The starting design was a 78-residue, three-helix minibinder that sat against the damage-inducible protein DinB from Spirochaetota, mainly through its first helix and the loop after it. All structures and binding effects here are computational predictions, with no experimental measurement involved.

Target sequence: MKLVLQRLAEYNDQAATAMLNIIAAAPADLASQDVGVYFKSIDGITEHMAWAIALWLQRYASFGSYACLAGQAIISADLQALRATIKGDRAKTIALLRETGALLSRFVAELPESEFERRVRYRSTNGQELERTLWHTIFQVLNHGTHHRGEISAILDQHGIANDFNSFVSYVS

Starting binder: LREELRRAYDEFMDFANQDYPFAEDKSPESREVIARARRIYHRGTDDEAIIREQIRQIRELFRELKRLHREAIAAARR

Predicted starting complex, target first:
């Protein structure tokens, strides 16, 4: 269990880095263009991706005492304030996605094997109390990253921007 | 007018996504209200009368979404 999720977390971090480098090099107005998807644009999707990982990292820090999470500014941040800070600010969004992806990968790498099957409790954003298996939530956040990188890749393809960050086996060979 | 529609839709979607963004955290009723607002916004028209109706409909759906949100919070506190 742990090795699979650890490799997927490494992929999530490295693929996001490759994607962000392509976005930074693309024409400036392309990433902000509303293309009609749920989060509107590449910028909107990227903002959502970064915020989602930040939310999960705060949840993970509440599930136990994990040295890699302790003292990190992101763990104590006001998430609504953070969301407002990155909105419309590509450089801050890129920095946050990089920071959260790296921290998530480190969390998974340092998480003891025995923790993956542990039952955890947290509140949804609408206040509902949920109970889940920890590794299901880790897979959820990593799979979510893959989903949205797929959306961004498709938008880039439609504009003729070469991209190749969606091959897991290329990152774990 | 187009800008007013965009602003109304953006406010709606910002509220819709202030809660946890994954579908499993939204009620079926909330998901339907969001789907309707998205369908209205993406109709794509230059007709000002239709755009004014779209604005009215999105604002009505926003009131419904706020009501559903308050009900979900109240239910969770019980």
């Amino acid at each position: 269990m742990k090795l699979v999720l650890q490799r997927l977390a490494e992929y999530n971090d490295q693929a996001a880095t490759a994607m962000l480098n392509i976005i930074a090099a693309a024409p400036a107005d392309l990433a902000s263009q509303d293309v009609g998807v749920y989060f509107k644009s590449i910028d909107g999707i990227t903002e959502h991706m970064a915020w989602a990982i930040a939310l999960w990292l705060q949840r993970y820090a509440s599930f136990g005492s994990y040295a890699c999470l302790a003292g990190q500014a992101i763990i104590s941040a006001d998430l609504q304030a953070l969301r407002a800070t990155i909105k419309g600010d590509r450089a801050k969004t890129i920095a946050l996605l990089r920071e959260t992806g790296a921290l998530l990968s480190r969390f998974v790498a340092e998480l003891p094997e025995s923790e993956f099957e542990r039952r955890v409790r947290y509140r949804s954003t609408n206040g509902q109390e949920l109970e889940r298996t920890l590794w299901h939530t880790i897979f959820q956040v990593l799979n979510h990253g893959t989903h949205h990188r797929g959306e961004i890749s498709a938008i880039l393809d439609q504009h003729g921007i070469a991209n190749d960050f969606n091959s897991f086996v290329s990152y774990v060979s | 007018l187009r800008e007013e529609l965009r602003r109304a839709y953006d406010e709606f979607m910002d509220f819709a996504n202030q809660d946890y963004p994954f579908a499993e955290d939204k009620s079926p009723e909330s998901r339907e209200v969001i789907a309707r607002a998205r369908r209205i916004y993406h109709r794509g028209t230059d007709d000002e009368a239709i755009i004014r109706e779209q604005i009215r409909q999105i604002r009505e759906l926003f009131r419904e979404l706020k009501r559903l949100h308050r009900e979900a919070i109240a239910a969770a506190r019980r």

On the binder's first helix, Asp10 and Asp14 formed salt bridges with DinB Lys40 and Lys87, while Met13 and Asn17 lay against DinB Tyr38. In the loop, Pro21 rested on DinB His48 and Trp51, and Phe22 on DinB Trp56 and His144. Below, target residues are labelled as such and all others are the binder's. Each design was built from and compared with the best so far, called the reference.

Asn17Gln + Phe22Tyr + Glu24Trp was predicted to diminish binding. Asn17 had hydrogen-bonded to DinB Tyr38, Phe22 had supplied aromatic packing, and Glu24 had hydrogen-bonded to DinB Gln140. All three side chains grew, which may have crowded the interface, but the variant could not be placed reliably.

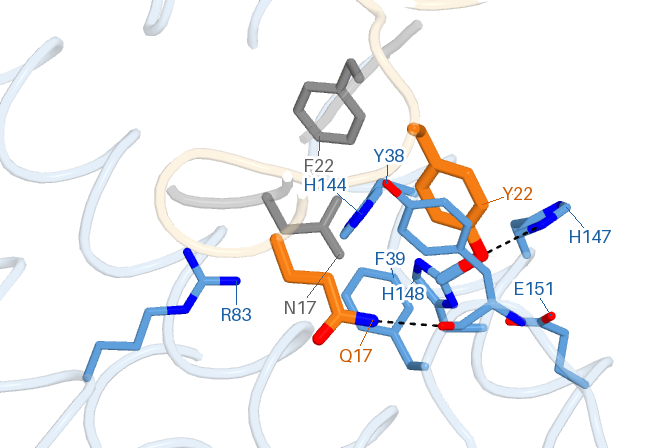
Phe22Tyr and Asn17Gln near DinB Tyr38, Arg83 and His144, with old side chains in gray, new ones in orange and target residues in blue. These views use one predicted model apiece and draw its polar contacts as dashes; the text goes by what most predictions agree on, which may be fewer bonds.

For Met13Ala + Phe22His + Lys26Arg, the predicted effect was negative, and the binding mode was uncertain. Lys26 had only grazed DinB Tyr38, so the likelier costs were trimming Met13 away from that ring and putting a more polar ring at position 22.

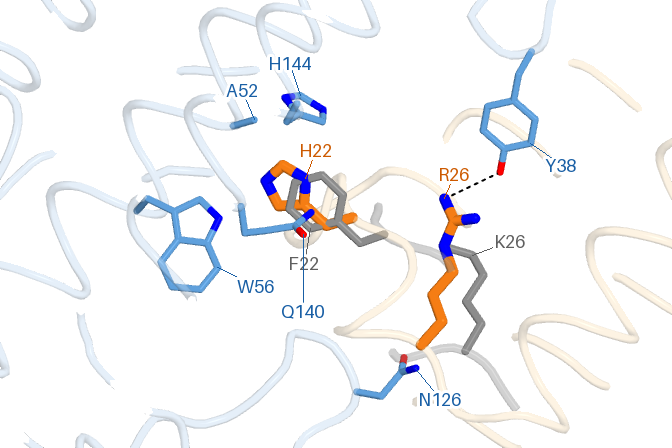
Phe22His and Lys26Arg with DinB Tyr38, Trp56 and His144.

Tyr20Ile + Pro21Ser + Ile73Met left predicted binding about the same. The new loop residues only brushed the target, giving up the packing of Tyr20 on DinB Thr125 and of Pro21 on DinB His48 and Trp51. On the third helix, Met73 made fuller contact with DinB Asn126, perhaps compensating. The starting design remained the reference.

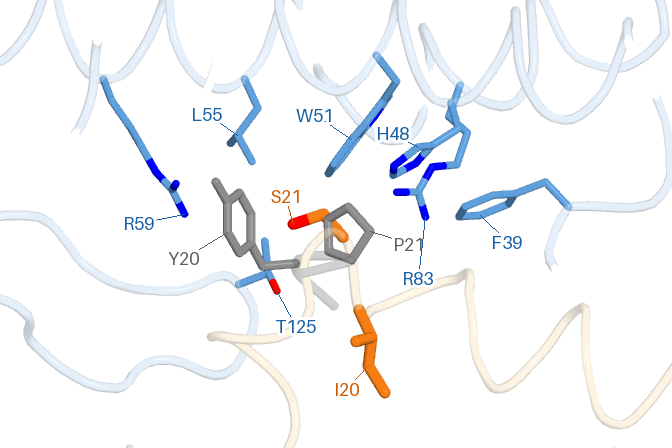
Tyr20Ile and Pro21Ser with DinB His48, Trp51, Arg83 and Thr125.

Tyr20Phe + Ala23Asp + Lys26Met was computed to be favorable and became the reference. Phe20 touched DinB Thr125 more lightly than the tyrosine had, Asp23 came just within reach of DinB Gln140, and Met26 made no lasting contact. Nearby, Asp25 gained a hydrogen bond to DinB Ser124, while Pro21 and Phe22 lost some packing. These contacts do not clearly explain the gain.

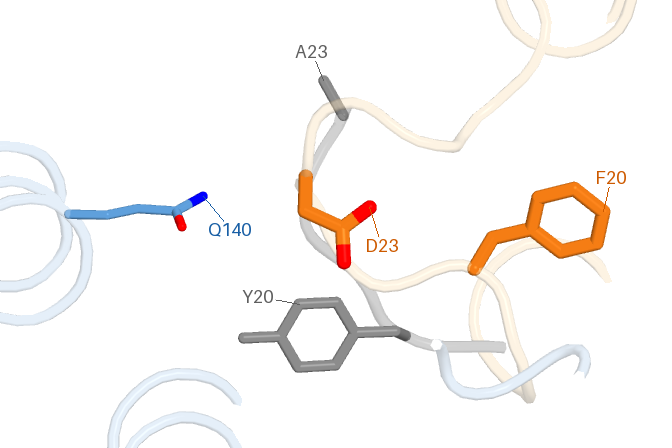
Tyr20Phe and Ala23Asp near DinB Gln140, with the old binder overlaid on the new pose.

Gln18Glu + Ile34Leu gave a large predicted gain, and both mutations were kept. Gln18 had reached DinB Arg83 only through a backbone hydrogen bond. Glutamate, similar in size but negatively charged, retained that bond and added a salt bridge. On the second helix, Leu34 lay against DinB Tyr38 as isoleucine had.

The binder also shifted. Asp14 took over DinB Lys40 from Asp10, Ala16 gained a backbone hydrogen bond to DinB Tyr38, and Asn17 switched its hydrogen bond to that tyrosine's backbone. Asp25 let go of DinB Ser124. The new charge pair is an attractive explanation, though Leu34 and the repositioning could share the credit.

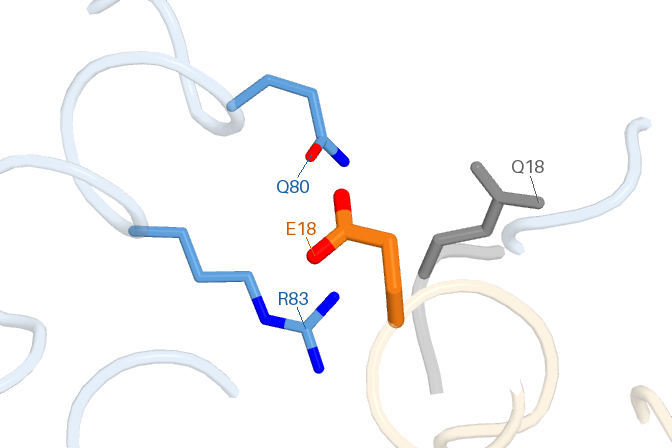
Gln18Glu with DinB Gln80 and Arg83.

Glu18Arg + Ile73Arg was predicted to bind far more weakly, with no dependable placement on the target. It put a positive charge where glutamate had paired with DinB Arg83, so repulsion is a plausible cause. It also replaced the isoleucine lying against DinB Asn126.

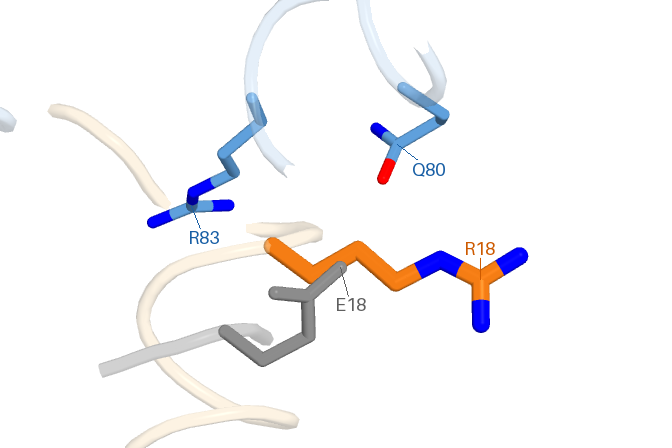
Glu18Arg with DinB Gln80 and Arg83.

Asp19Asn + His42Arg was predicted to boost binding and became the reference. Position 19 had no persistent target contact before or after, and Arg42 lost the histidine's faint touch on DinB Gly36. Both mutations made the binder more positive, but no direct contact accounts for the improvement.

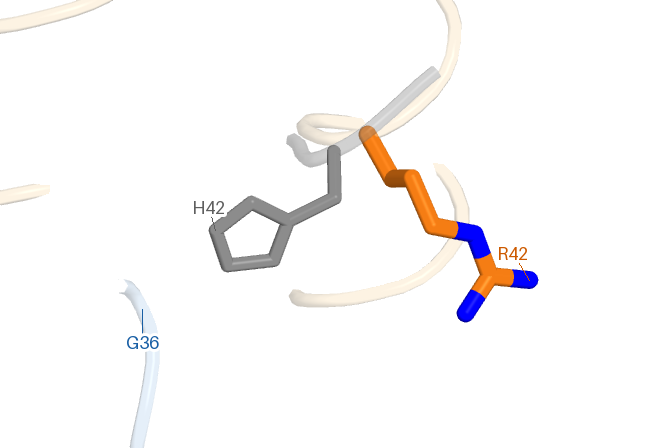
His42Arg near DinB Gly36.

Asn17Val + Glu24Tyr brought a predicted loss. Valine still sat against DinB Tyr38 and Phe39, but lacked the amide to hydrogen-bond with the tyrosine's backbone. In the reference, Glu24 hydrogen-bonded to DinB Tyr122, lay against DinB Ser124 and Leu130, and formed a salt bridge with DinB Arg132. Tyr24 gave all that up for glancing contacts elsewhere, and Asp25 lost its bond to the DinB Thr125 backbone. Either mutation could have been costly.

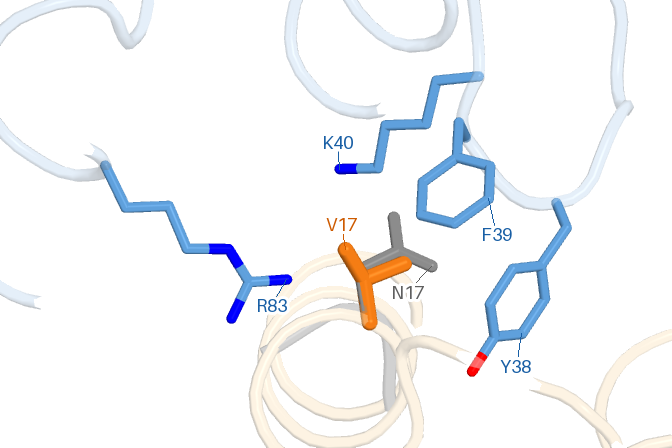
Asn17Val with DinB Tyr38, Phe39, Lys40 and Arg83.

The predicted effect of Glu18Arg + Glu60Arg was strongly negative, and no trustworthy complex emerged. Glu60, on the third helix, had made no stable target contact. Arg18 had now fared badly with two different partners, strengthening the inference that a positive charge is unwelcome opposite DinB Arg83.

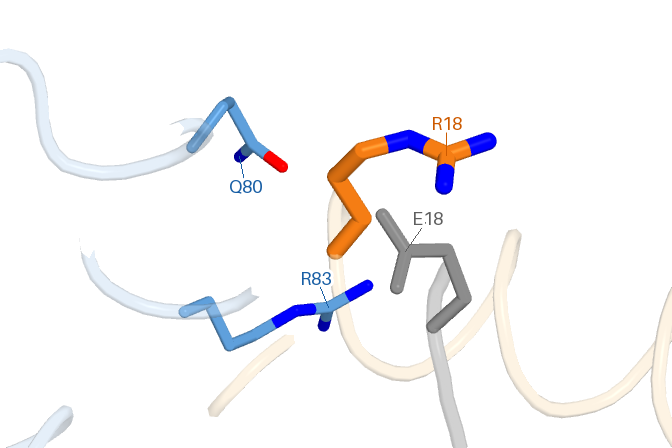
Glu18Arg beside DinB Gln80 and Arg83.

Arg38Ile + Ile73Leu was computed to be unfavorable. The binder's Arg38, on the second helix, had hydrogen-bonded to the backbone of DinB Gly36, which a short hydrocarbon side chain cannot do. Leu73 preserved the contact with DinB Asn126, making position 38 the likelier cause. Glu24 and Asp25 also lost parts of their hold on the target.

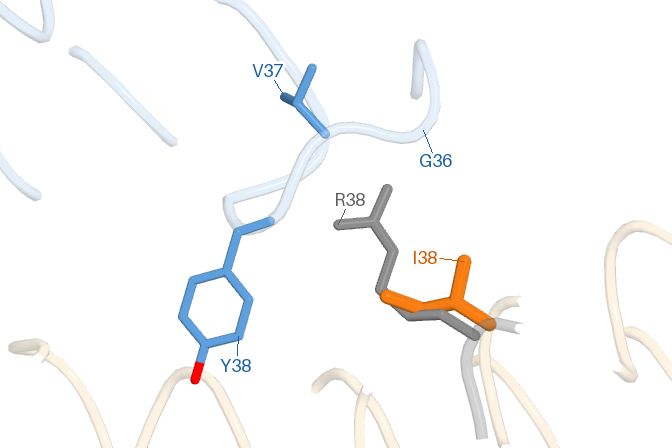
Arg38Ile with DinB Gly36, Val37 and Tyr38.

Arg43Asp + Ala76Ser made essentially no difference to predicted binding and was not kept. Loop position 43 stayed clear of the target with either charge. Near the end of the third helix, Ser76 remained against DinB Gly127, lost the alanine's contact with DinB Gln128 and hydrogen-bonded to the DinB Asn126 backbone. An added hydrogen bond may bring little when it merely replaces one to water.

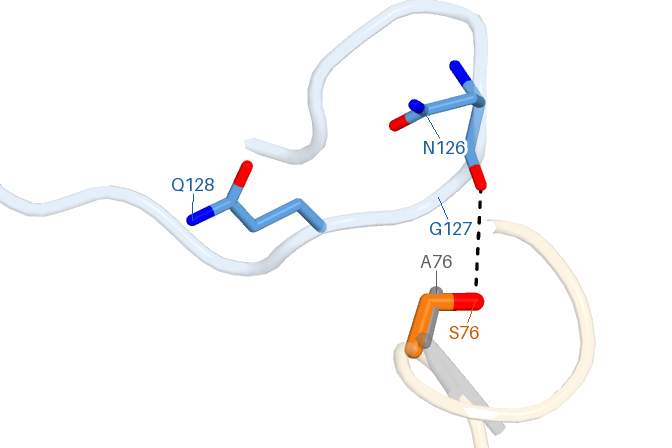
Ala76Ser with DinB Asn126, Gly127 and Gln128.

With Pro21Tyr + Phe22Tyr, the predicted loss was large. In the reference, Pro21 lay against DinB Trp51 and Thr125, and Phe22 nestled among DinB His48, Trp51, Ala52, Leu55 and Thr125. Tyr21 took over much of that patch, and Tyr22 moved to DinB Tyr38 and Phe39. New polar contacts appeared, including Asp23 with DinB His144, but the Glu18 salt bridge and the Ala16 and Asn17 bonds involving backbone at DinB Tyr38 disappeared. The bulkier loop apparently could not fit without disturbing the first helix.

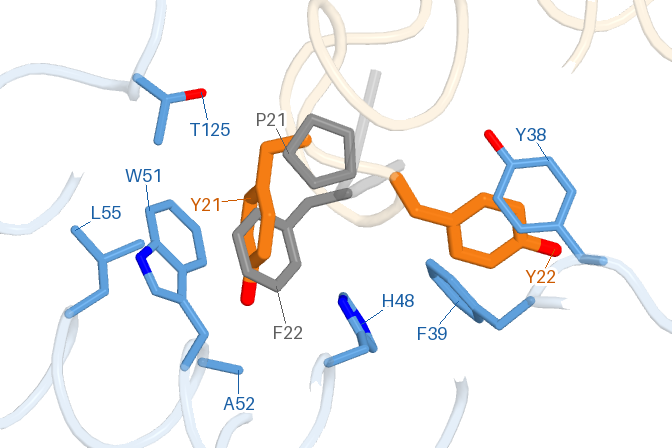
Pro21Tyr and Phe22Tyr with DinB Tyr38, Phe39, His48, Trp51 and Leu55.

Ala16Leu + Asp25Tyr was predicted to diminish binding sharply, and its position on the target was unresolved. Ala16 had sat close against DinB Tyr38, where leucine may not fit. Asp25 had hydrogen-bonded to both the side chain and backbone of DinB Thr125, a short-range arrangement that tyrosine is unlikely to reproduce.

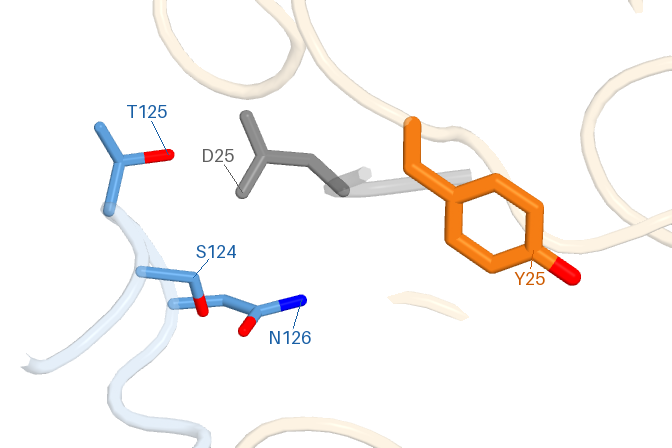
Asp25Tyr near DinB Ser124, Thr125 and Asn126, with the variant overlaid on the earlier design's pose.

Asn17Gln + Ala72Glu was predicted to bind more weakly. Like valine, glutamine kept the packing against DinB Tyr38 and Phe39 but lost the hydrogen bond to the tyrosine's backbone, suggesting that the amide's reach matters too. On the third helix, Glu72 lost the alanine's slight contact with DinB Asn126. Glu24 and Asp25 again loosened their grip.

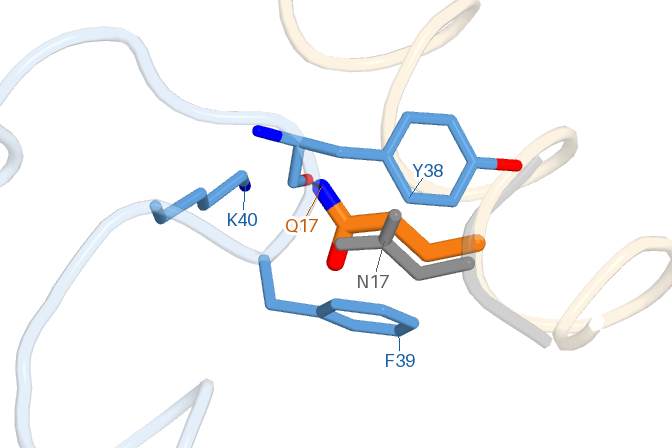
Asn17Gln with DinB Tyr38, Phe39 and Lys40.

Asp25Gln + Ala72Val was computed to be highly unfavorable. The longer, neutral Gln25 lost both bonds to DinB Thr125, while Val72 pressed more fully on DinB Asn126. The binder moved, with Asp10 reclaiming DinB Lys40 from Asp14, and Ala16 and Asn17 losing the hydrogen bonds they had gained with Gln18Glu + Ile34Leu. Asp25 may help hold the whole pose, although the larger residue at 72 could also have displaced it.

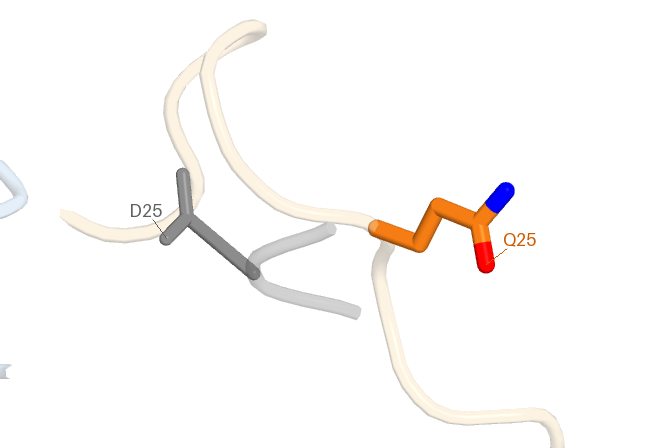
Asp25Gln with the old binder overlaid on the new pose and no target residue close enough to draw.

Glu24Pro + Ala76Glu produced a steep predicted loss and no credible binding mode. Proline removed the carboxylate that had engaged DinB Tyr122 and Arg132, and it restricts backbone shape. Glu76 put a long, charged side chain where alanine had fitted against DinB Gly127 and Gln128. Their effects could not be separated.

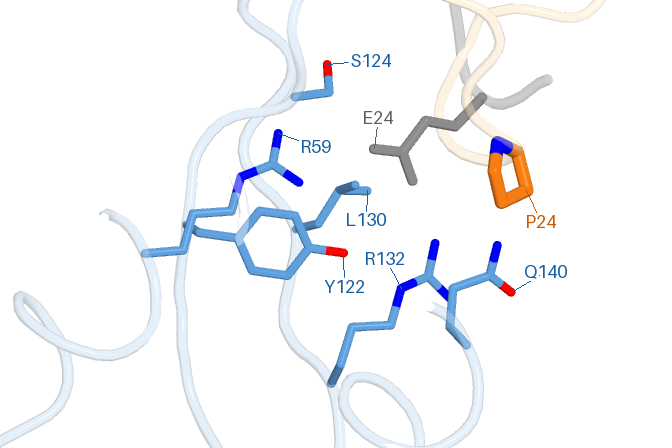
Glu24Pro with DinB Tyr122, Ser124, Leu130 and Arg132.

For Ala16Val + Glu18Ser + Met26Tyr, the predicted effect was strongly negative. Val16 still touched DinB Tyr38 but lost its backbone hydrogen bond, and Ser18 kept the backbone bond to DinB Arg83 without the salt bridge. Tyr26 hydrogen-bonded to DinB Tyr38, which methionine had only skimmed, but that evidently did not compensate.

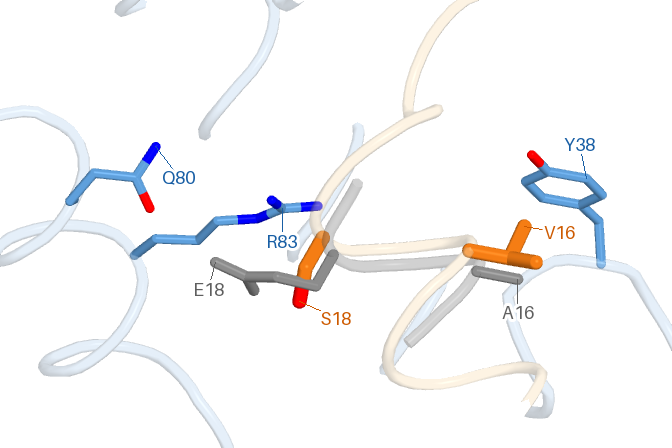
Glu18Ser and Ala16Val with DinB Tyr38, Gln80 and Arg83.

The best design overall therefore carried Gln18Glu + Asp19Asn + Tyr20Phe + Ala23Asp + Lys26Met + Ile34Leu + His42Arg. It was predicted to bind far more tightly than the starting design, with a confidently modelled interface.

Final binder: LREELRRAYDEFMDFANENFPFDEDMSPESREVLARARRIYRRGTDDEAIIREQIRQIRELFRELKRLHREAIAAARR

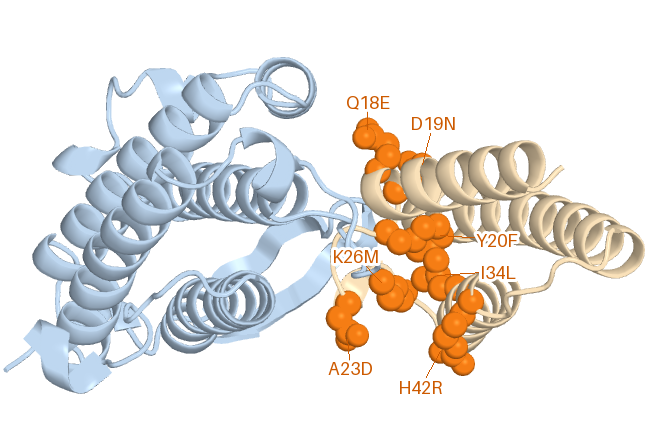
The final complex, with DinB in pale blue, the binder in pale orange and side chains that differ from the start as orange spheres.

Since mutations always came in groups, the preferences at single positions are inferences. On the first helix, the predictions favor acidic side chains at 18 and 14, facing DinB Arg83 and Lys40. Around DinB Tyr38, they favor hydrophobic packing from Met13, a small alanine at 16 and the short amide of Asn17, with Arg38 reaching the nearby DinB Gly36 backbone. In the loop, they favor a compact Pro21 and a nonpolar Phe22 against the patch around DinB Trp51, then Glu24 for DinB Tyr122 and Arg132, and Asp25 for DinB Thr125. On the third helix, a hydrophobic residue at 73 and a small one at 76 suit DinB Asn126 to Gln128.

The predictions argue against arginine at 18, extra bulk at 16 or at 21 and 22 together, and replacing Asn17, Glu24 or Asp25. New contacts elsewhere did not make up for disturbing these positions.